# Mutating a nanobody against the copper resistance protein CopC

An exposed phenylalanine, set on a β-strand among lysines and an arginine, marks this site on CopC, a copper resistance protein from an unclassified Alteromonas. The binder is a nanobody. All structures and changes in binding described here are computed, and none has been measured.

Target sequence: MAIVAGFSQQVLAHVSVTDTTPEDNAMLMASPENVSLTFSKASRVAKLTMKNSQGEKLETDFSPTKEAVVNFTLPISKLNPDTYTVDVTFFGEDGHKMKHSFSFMVH

Starting nanobody: EVQLQASGGGLVQAGGSLRLSCAASRSLSGLIYAGWYRQAPGKQRELVASINFSGITNYPDSVKGRFAISRDNAENTVYLQMNSLKPEDTAVYYCNTEWLDGDEFWGQGTQVTVSS

Numbering runs sequentially along each chain, without an antibody scheme. The phenylalanine is target Phe91, covered by binder Tyr33 from CDR1 and Asn52 and Phe53 from CDR2. In CDR3, binder Glu98 and Glu104 face a cluster of target lysines: Lys47, Lys97 and Lys99. Each variant is built on and compared with the working design, the best one so far.

## Leu100Val

Leu100Val, in CDR3, ranks about level with the starting nanobody and is not adopted. Valine rests against target Pro64 as leucine does, so a shorter aliphatic side chain seems sufficient for this contact.

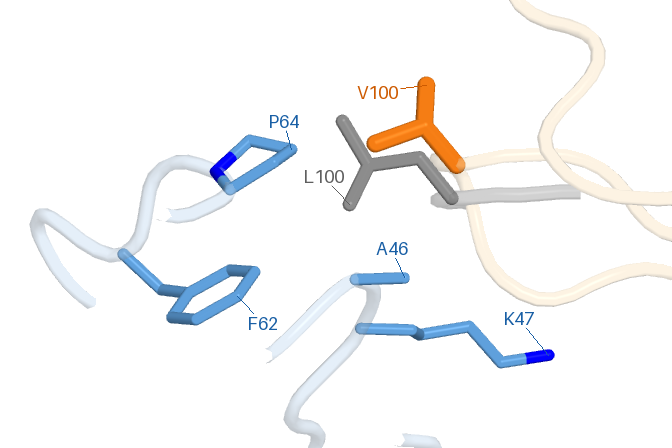
Leu100Val near target Phe62 and Pro64, with the old side chain in gray, the new one in orange and target residues in blue. These views use one predicted model apiece and draw its polar contacts as dashes; the text counts only contacts that most of the models share.

## Ser54Arg

Ser54Arg, in CDR2, is predicted to weaken binding greatly. The serine hydrogen-bonds to target Arg44, whereas the variant cannot be placed reliably on the target. A long, positive side chain beside another arginine probably brings repulsion and crowding.

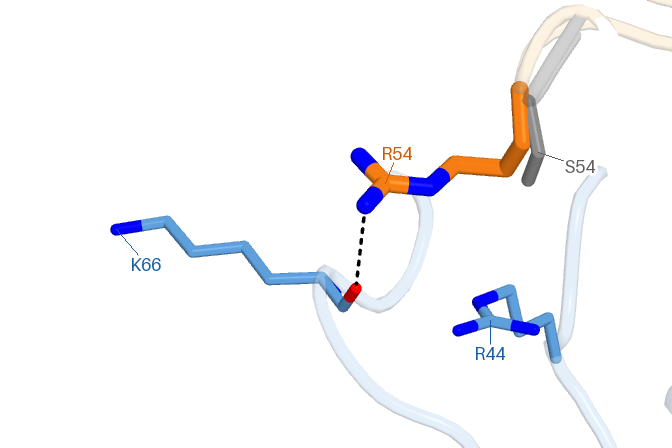
Ser54Arg beside target Arg44 and Lys66.

## Asn52Gln + Asn96Gln + Gly102Asn

Asn52Gln + Asn96Gln + Gly102Asn ranks lower than the working design. Binder Gln52 stays on target Phe91, Gln96 turns a glancing contact with target Lys97 into a hydrogen bond, and Asn102 keeps the backbone bond to target Lys47. However, binder Phe53 and Ser54 both let go of target Arg44. That loss may outweigh the gains, though no single mutation can be blamed.

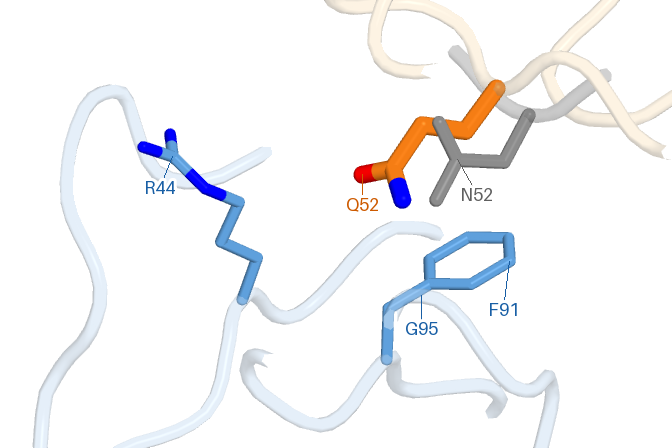
Asn52Gln with target Arg44, Phe91 and Gly95.

## Asn52Met

Asn52Met scores far below the working design. The compact CDR2 asparagine lies against target Phe91, and with methionine no dependable complex emerges. Methionine often suits aromatic neighbors, so the trouble may be its length or the missing amide.

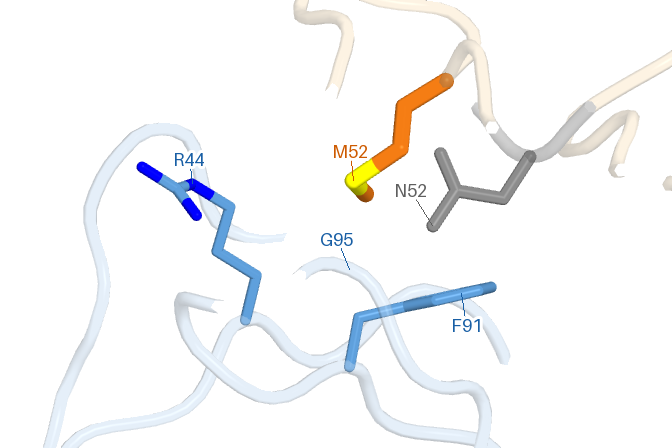
Asn52Met near target Phe91 and Gly95.

## Glu104Trp

Glu104Trp, in CDR3, is computed to be strongly unfavorable. Glutamate forms salt bridges with target Lys97 and Lys99, which a bulky, neutral indole cannot replace. The variant has no well-defined binding mode, suggesting that this charge pairing helps anchor the loop.

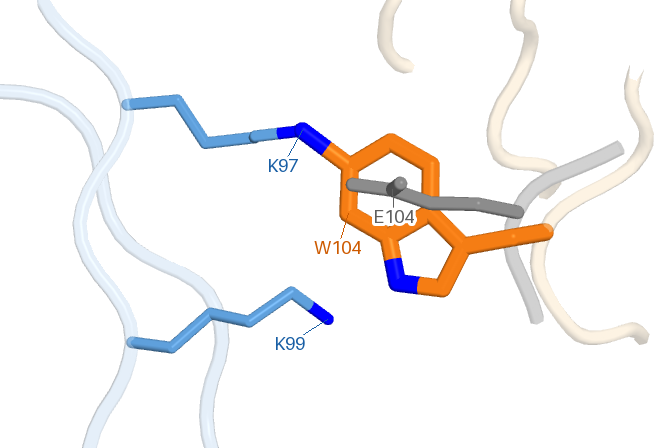
Glu104Trp facing target Lys97 and Lys99.

## Ile32Leu

Ile32Leu, in CDR1, ranks far lower. Isoleucine fits against target Ala46 and Lys47, but with leucine the nanobody's placement becomes uncertain. Since the two residues are isomers, the position of the branch seems to matter, beyond size or hydrophobicity.

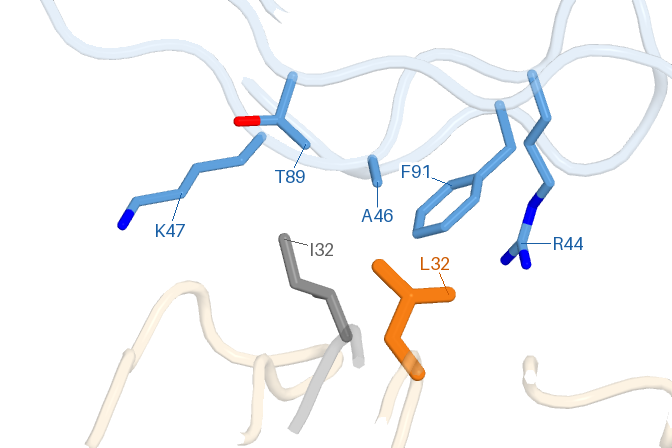
Ile32Leu among target Ala46, Lys47, Thr89 and Phe91.

## Glu98Asp

Glu98Asp, in CDR3, ranks higher and becomes the working design. Glutamate pairs with target Lys47, Lys97 and Lys99, leans on Lys47 and hydrogen-bonds to target Thr89. Aspartate keeps only the salt bridges to Lys47 and Lys97, so the contacts alone do not explain the gain. Possibly the shorter side chain holds its charge between the lysines at a smaller cost in flexibility.

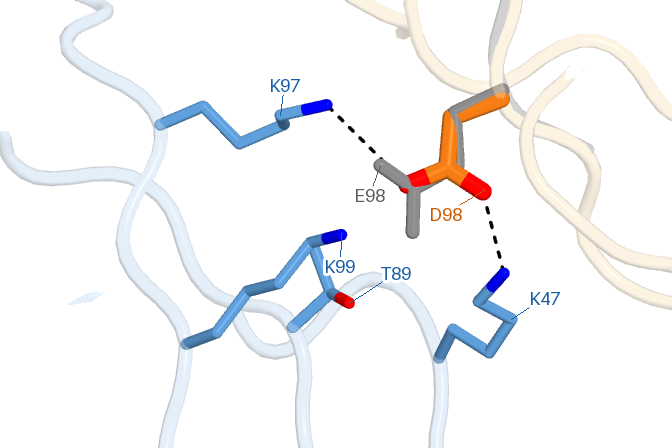
Glu98Asp with target Lys47, Thr89, Lys97 and Lys99.

## Ile56Lys

Ile56Lys, in CDR2, scores far below the new working design. Lysine preserves isoleucine's contact with target Gly95 and also reaches target Asp94, without forming a salt bridge, while binder Ile32 leaves target Thr89. These modest changes do not account for so large a drop. Extra positive charge near a basic surface may contribute.

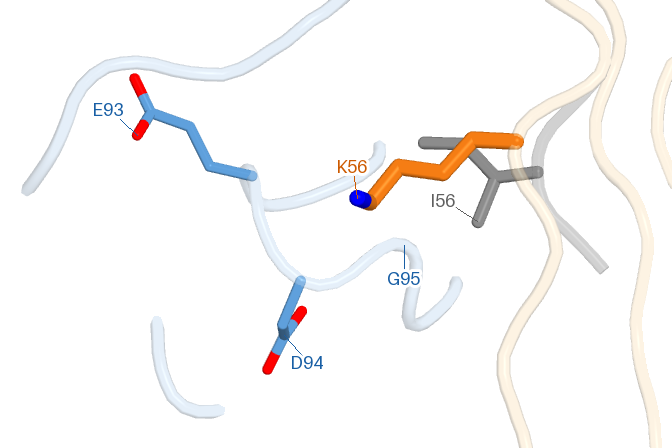
Ile56Lys beside target Glu93, Asp94 and Gly95.

## Tyr33Trp

Tyr33Trp is predicted to weaken binding. Either CDR1 ring lies against target Phe91 and Lys97, leaving no obvious cause in the contacts. The larger indole may simply fit this space less comfortably.

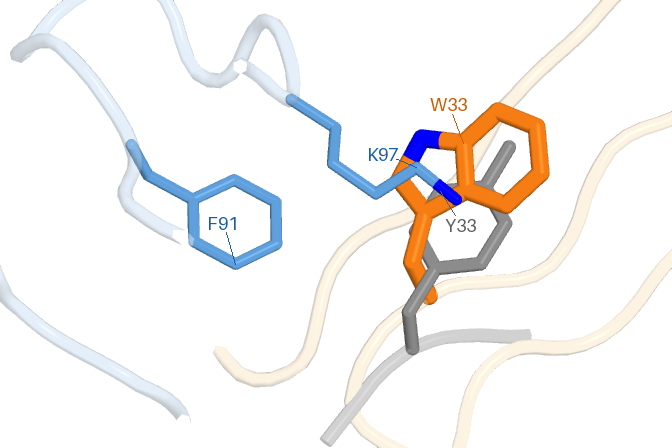
Tyr33Trp against target Phe91 and Lys97.

## Phe53Trp + Ser54Gln + Gly102Met

The variant Phe53Trp + Ser54Gln + Gly102Met is computed to be unfavorable. Binder Trp53 still meets target Arg44, Ala46 and Phe91 but gives up Pro64. Gln54 and the Met102 backbone maintain the hydrogen bonds to target Arg44 and Lys47, respectively. Elsewhere, binder Ile32 parts from target Thr89, and binder Asn58 from target Asp94. Added bulk in CDR2 could be responsible, but the effects cannot be separated.

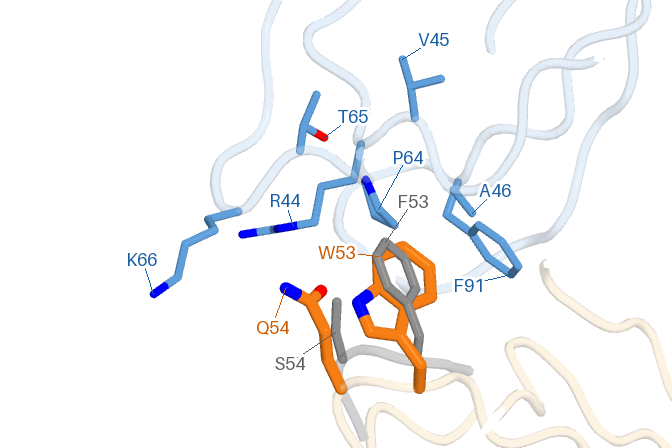
Phe53Trp + Ser54Gln near target Arg44, Ala46, Pro64 and Phe91.

## Phe53Tyr

Phe53Tyr is predicted to strengthen binding and joins Glu98Asp in the working design. The ring retains its contacts with target Arg44, Ala46, Pro64 and Phe91, and the residue now hydrogen-bonds to the target backbone at Val45 and Thr65. The added hydroxyl apparently reaches polar groups that phenylalanine cannot use. This seems to outweigh binder Ile32 leaving target Thr89 and binder Asn58 losing its bond to target Asp94.

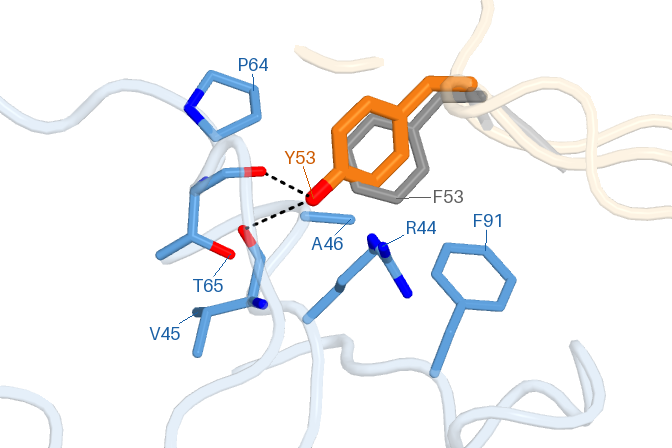
Phe53Tyr with target Arg44, Val45, Ala46, Pro64, Thr65 and Phe91.

## Ile32Thr + Asp98Thr + Leu100Tyr

Ile32Thr + Asp98Thr + Leu100Tyr ranks far below the updated working design. The nanobody sits in a different orientation. Position 32 trades target Ala46 and Lys47 for Pro64, and position 98 trades its salt bridges for a hydrogen bond to target Arg44. Binder Tyr100 finds no lasting partner, where leucine touches target Phe62 and Pro64. The combined loss of packing and charge probably undoes the original arrangement.

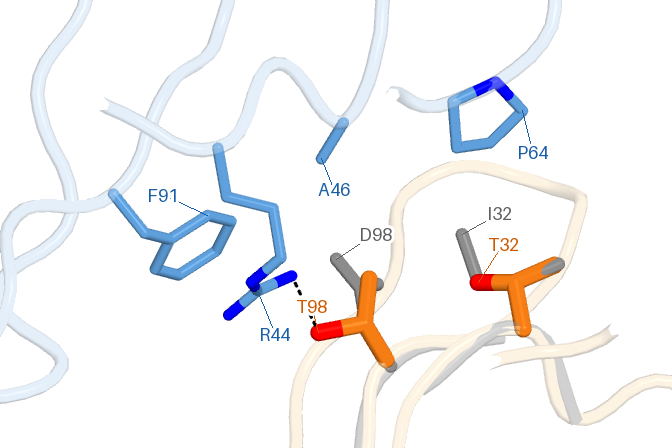
Asp98Thr + Ile32Thr near target Arg44, Ala46, Pro64 and Phe91, with the old binder laid onto the new pose.

## Asn52Leu + Tyr53Trp + Asp98Leu

With Asn52Leu + Tyr53Trp + Asp98Leu, binding is predicted to weaken sharply. Binder Leu52 remains on target Phe91, and Trp53 packs broadly, keeping the hydrogen bond to target Thr65 but not Val45. Binder Leu98 touches target Lys47 and Thr89 with no charge to offer. The nanobody shifts, and its Trp99 loses a backbone bond to target Lys47. Any of the mutations could contribute.

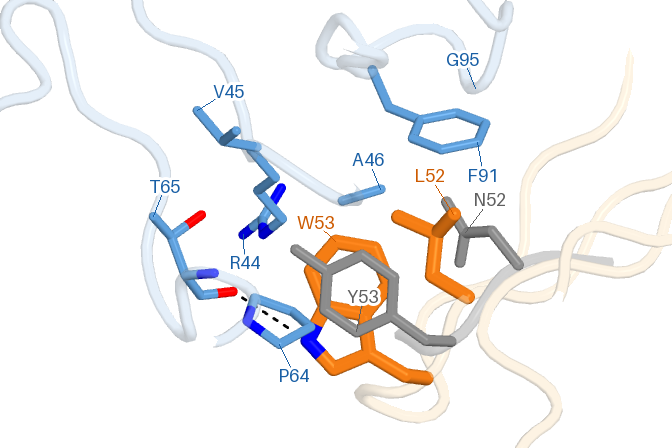
Tyr53Trp + Asn52Leu among target Arg44, Val45, Pro64, Thr65 and Phe91.

## Ile32Asn

Ile32Asn scores far below the working design. A polar amide replaces the hydrocarbon resting on target Ala46 and Lys47, and no reliable bound arrangement is found. Together with the leucine result, this suggests that the position needs both isoleucine's shape and its nonpolar surface.

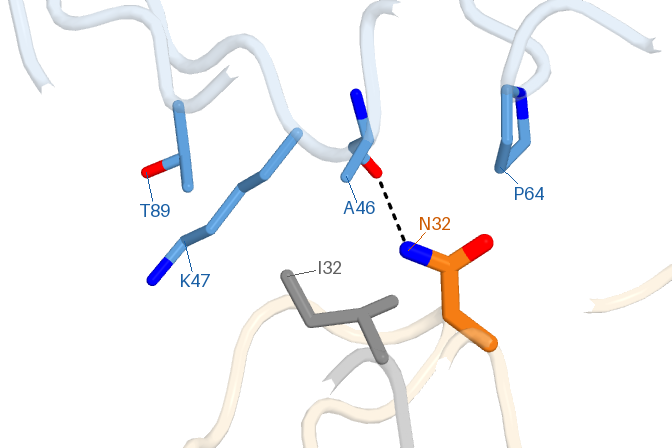
Ile32Asn beside target Ala46 and Lys47.

## Tyr53Leu

Tyr53Leu is computed to be highly unfavorable. Leucine only grazes target Arg44, Ala46 and Phe91, and tyrosine's hydrogen bonds disappear. Although binder Asn58 gains contacts along target Asp94 to His96, CDR3 loses its backbone bonds to target Lys47 and the bridge from Glu104 to target Lys97. The ring therefore appears to help seat the whole interface.

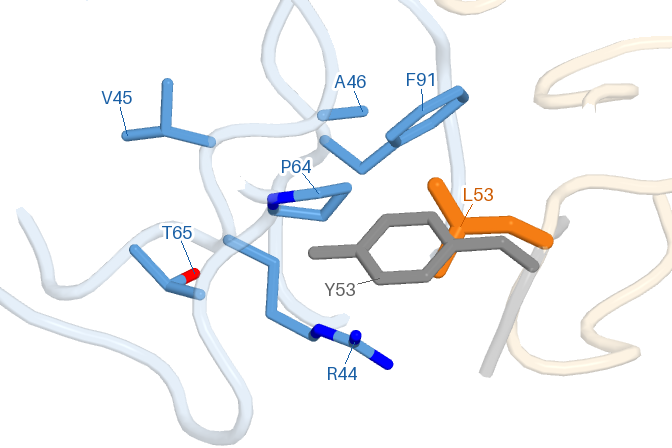
Tyr53Leu with target Arg44, Ala46, Thr65 and Phe91.

## Ser54Asn + Asp98Ser + Gly102Glu

Ser54Asn + Asp98Ser + Gly102Glu ranks much lower. Binder Asn54 lacks serine's hydrogen bond to target Arg44, and neighboring Tyr53 loses its hold on target Arg44 and Val45. Binder Ser98 scarcely reaches target Lys47, and the aspartate's salt bridges are gone. Binder Glu102 makes only the existing backbone bond to that lysine, so its charge does not appear to substitute.

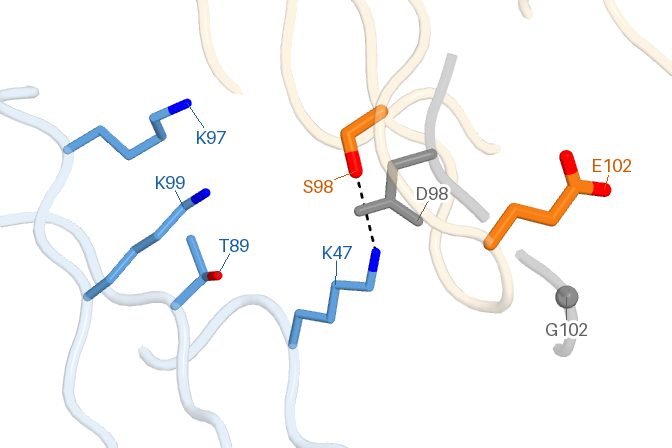
Asp98Ser + Gly102Glu near target Lys47, Lys97 and Lys99.

## Asn52Leu

On its own, Asn52Leu is predicted to weaken binding greatly. Leucine touches target Phe91 as asparagine does, but binder Tyr53 loses both that ring and its bond to target Val45. New contacts from binder Asn58 and Asn96 do not compensate. A plausible reading, consistent with the glutamine and methionine variants, is that a bulkier residue here disturbs the neighboring aromatic.

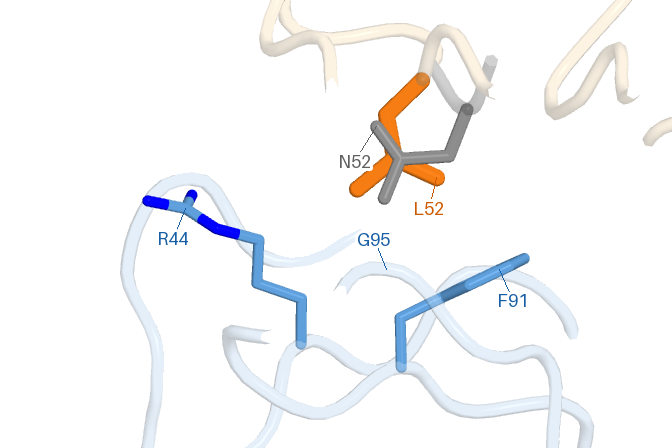
Asn52Leu beside target Arg44, Phe91 and Gly95.

## Tyr33Asp + Tyr53Leu + Asp98Trp

Tyr33Asp + Tyr53Leu + Asp98Trp scores far below the working design. It removes the tyrosine rings around target Phe91 along with the aspartate paired to target Lys47 and Lys97, and yields no trustworthy complex. Tyr53Leu is already very unfavorable alone, so the share of the other mutations is unknown.

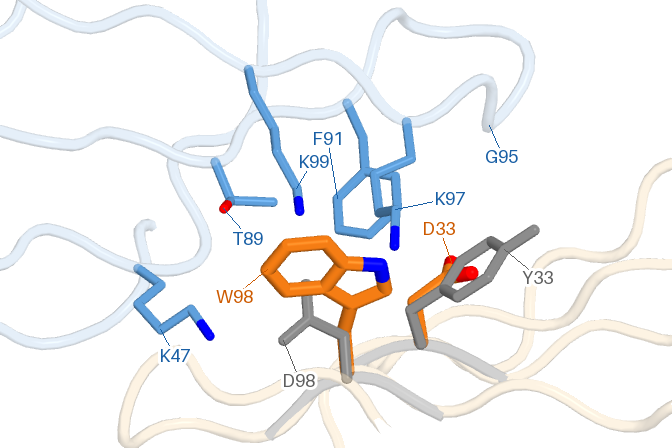
Asp98Trp + Tyr33Asp near target Lys47, Phe91 and Lys97, with the variant laid onto the earlier design's pose.

## Ser54Val + Leu100Thr + Gly102Asp

Ser54Val + Leu100Thr + Gly102Asp scores above the working design and replaces it. Binder Val54 gives up the hydrogen bond to target Arg44 but still lies against it. Thr100 stays on target Pro64 and adds a hydrogen bond to the backbone of target Ala46. Asp102 retains the backbone bond to target Lys47, and binder Asn58 regains its bond to target Asp94. The new hydrogen bonds and the added negative charge may each help, but no mutation is tested separately.

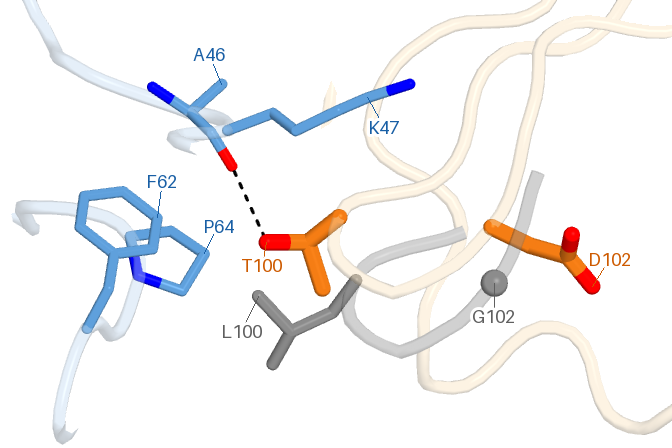
Leu100Thr + Gly102Asp with target Ala46, Lys47, Phe62 and Pro64.

## Phe53Tyr + Ser54Val + Glu98Asp + Leu100Thr + Gly102Asp

The best design overall carries these five mutations. It ranks far higher than the starting nanobody, and its interface is predicted with confidence.

Final nanobody: EVQLQASGGGLVQAGGSLRLSCAASRSLSGLIYAGWYRQAPGKQRELVASINYVGITNYPDSVKGRFAISRDNAENTVYLQMNSLKPEDTAVYYCNTDWTDDDEFWGQGTQVTVSS

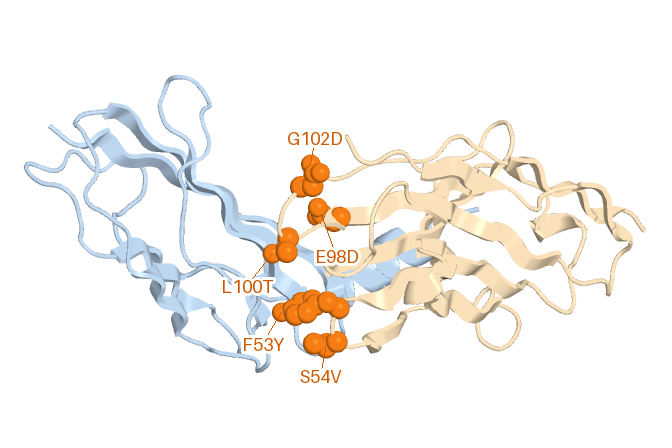
The whole final complex, with CopC in pale blue, the nanobody in pale orange and side chains that differ from the start as orange spheres.

## What this CopC site wants from a binder

The predictions favor a closely fitted group of side chains around target Phe91 and Ala46. Binder position 53 does best with tyrosine, whose ring packs widely and which still bonds to the backbone of target Thr65 in the final design. Around it, the preferred binder residues are a β-branched, nonpolar isoleucine at 32, tyrosine over tryptophan at 33, and a compact asparagine at 52.

Opposite target Lys47, Lys97 and Lys99, the predictions favor an acidic CDR3, with aspartate at 98, glutamate at 104, and backbone hydrogen bonds from positions 99 and 102 to target Lys47. Binder positions 54, 100 and 102 allow more freedom, and valine, threonine and aspartate there are favorable as a set.

The computed results argue against positive side chains at binder positions 54 and 56, extra bulk at 52, loss of the ring at 53, and removal of the acids at 98 and 104. Even conservative swaps need care where the fit is close, as isoleucine to leucine at 32 shows.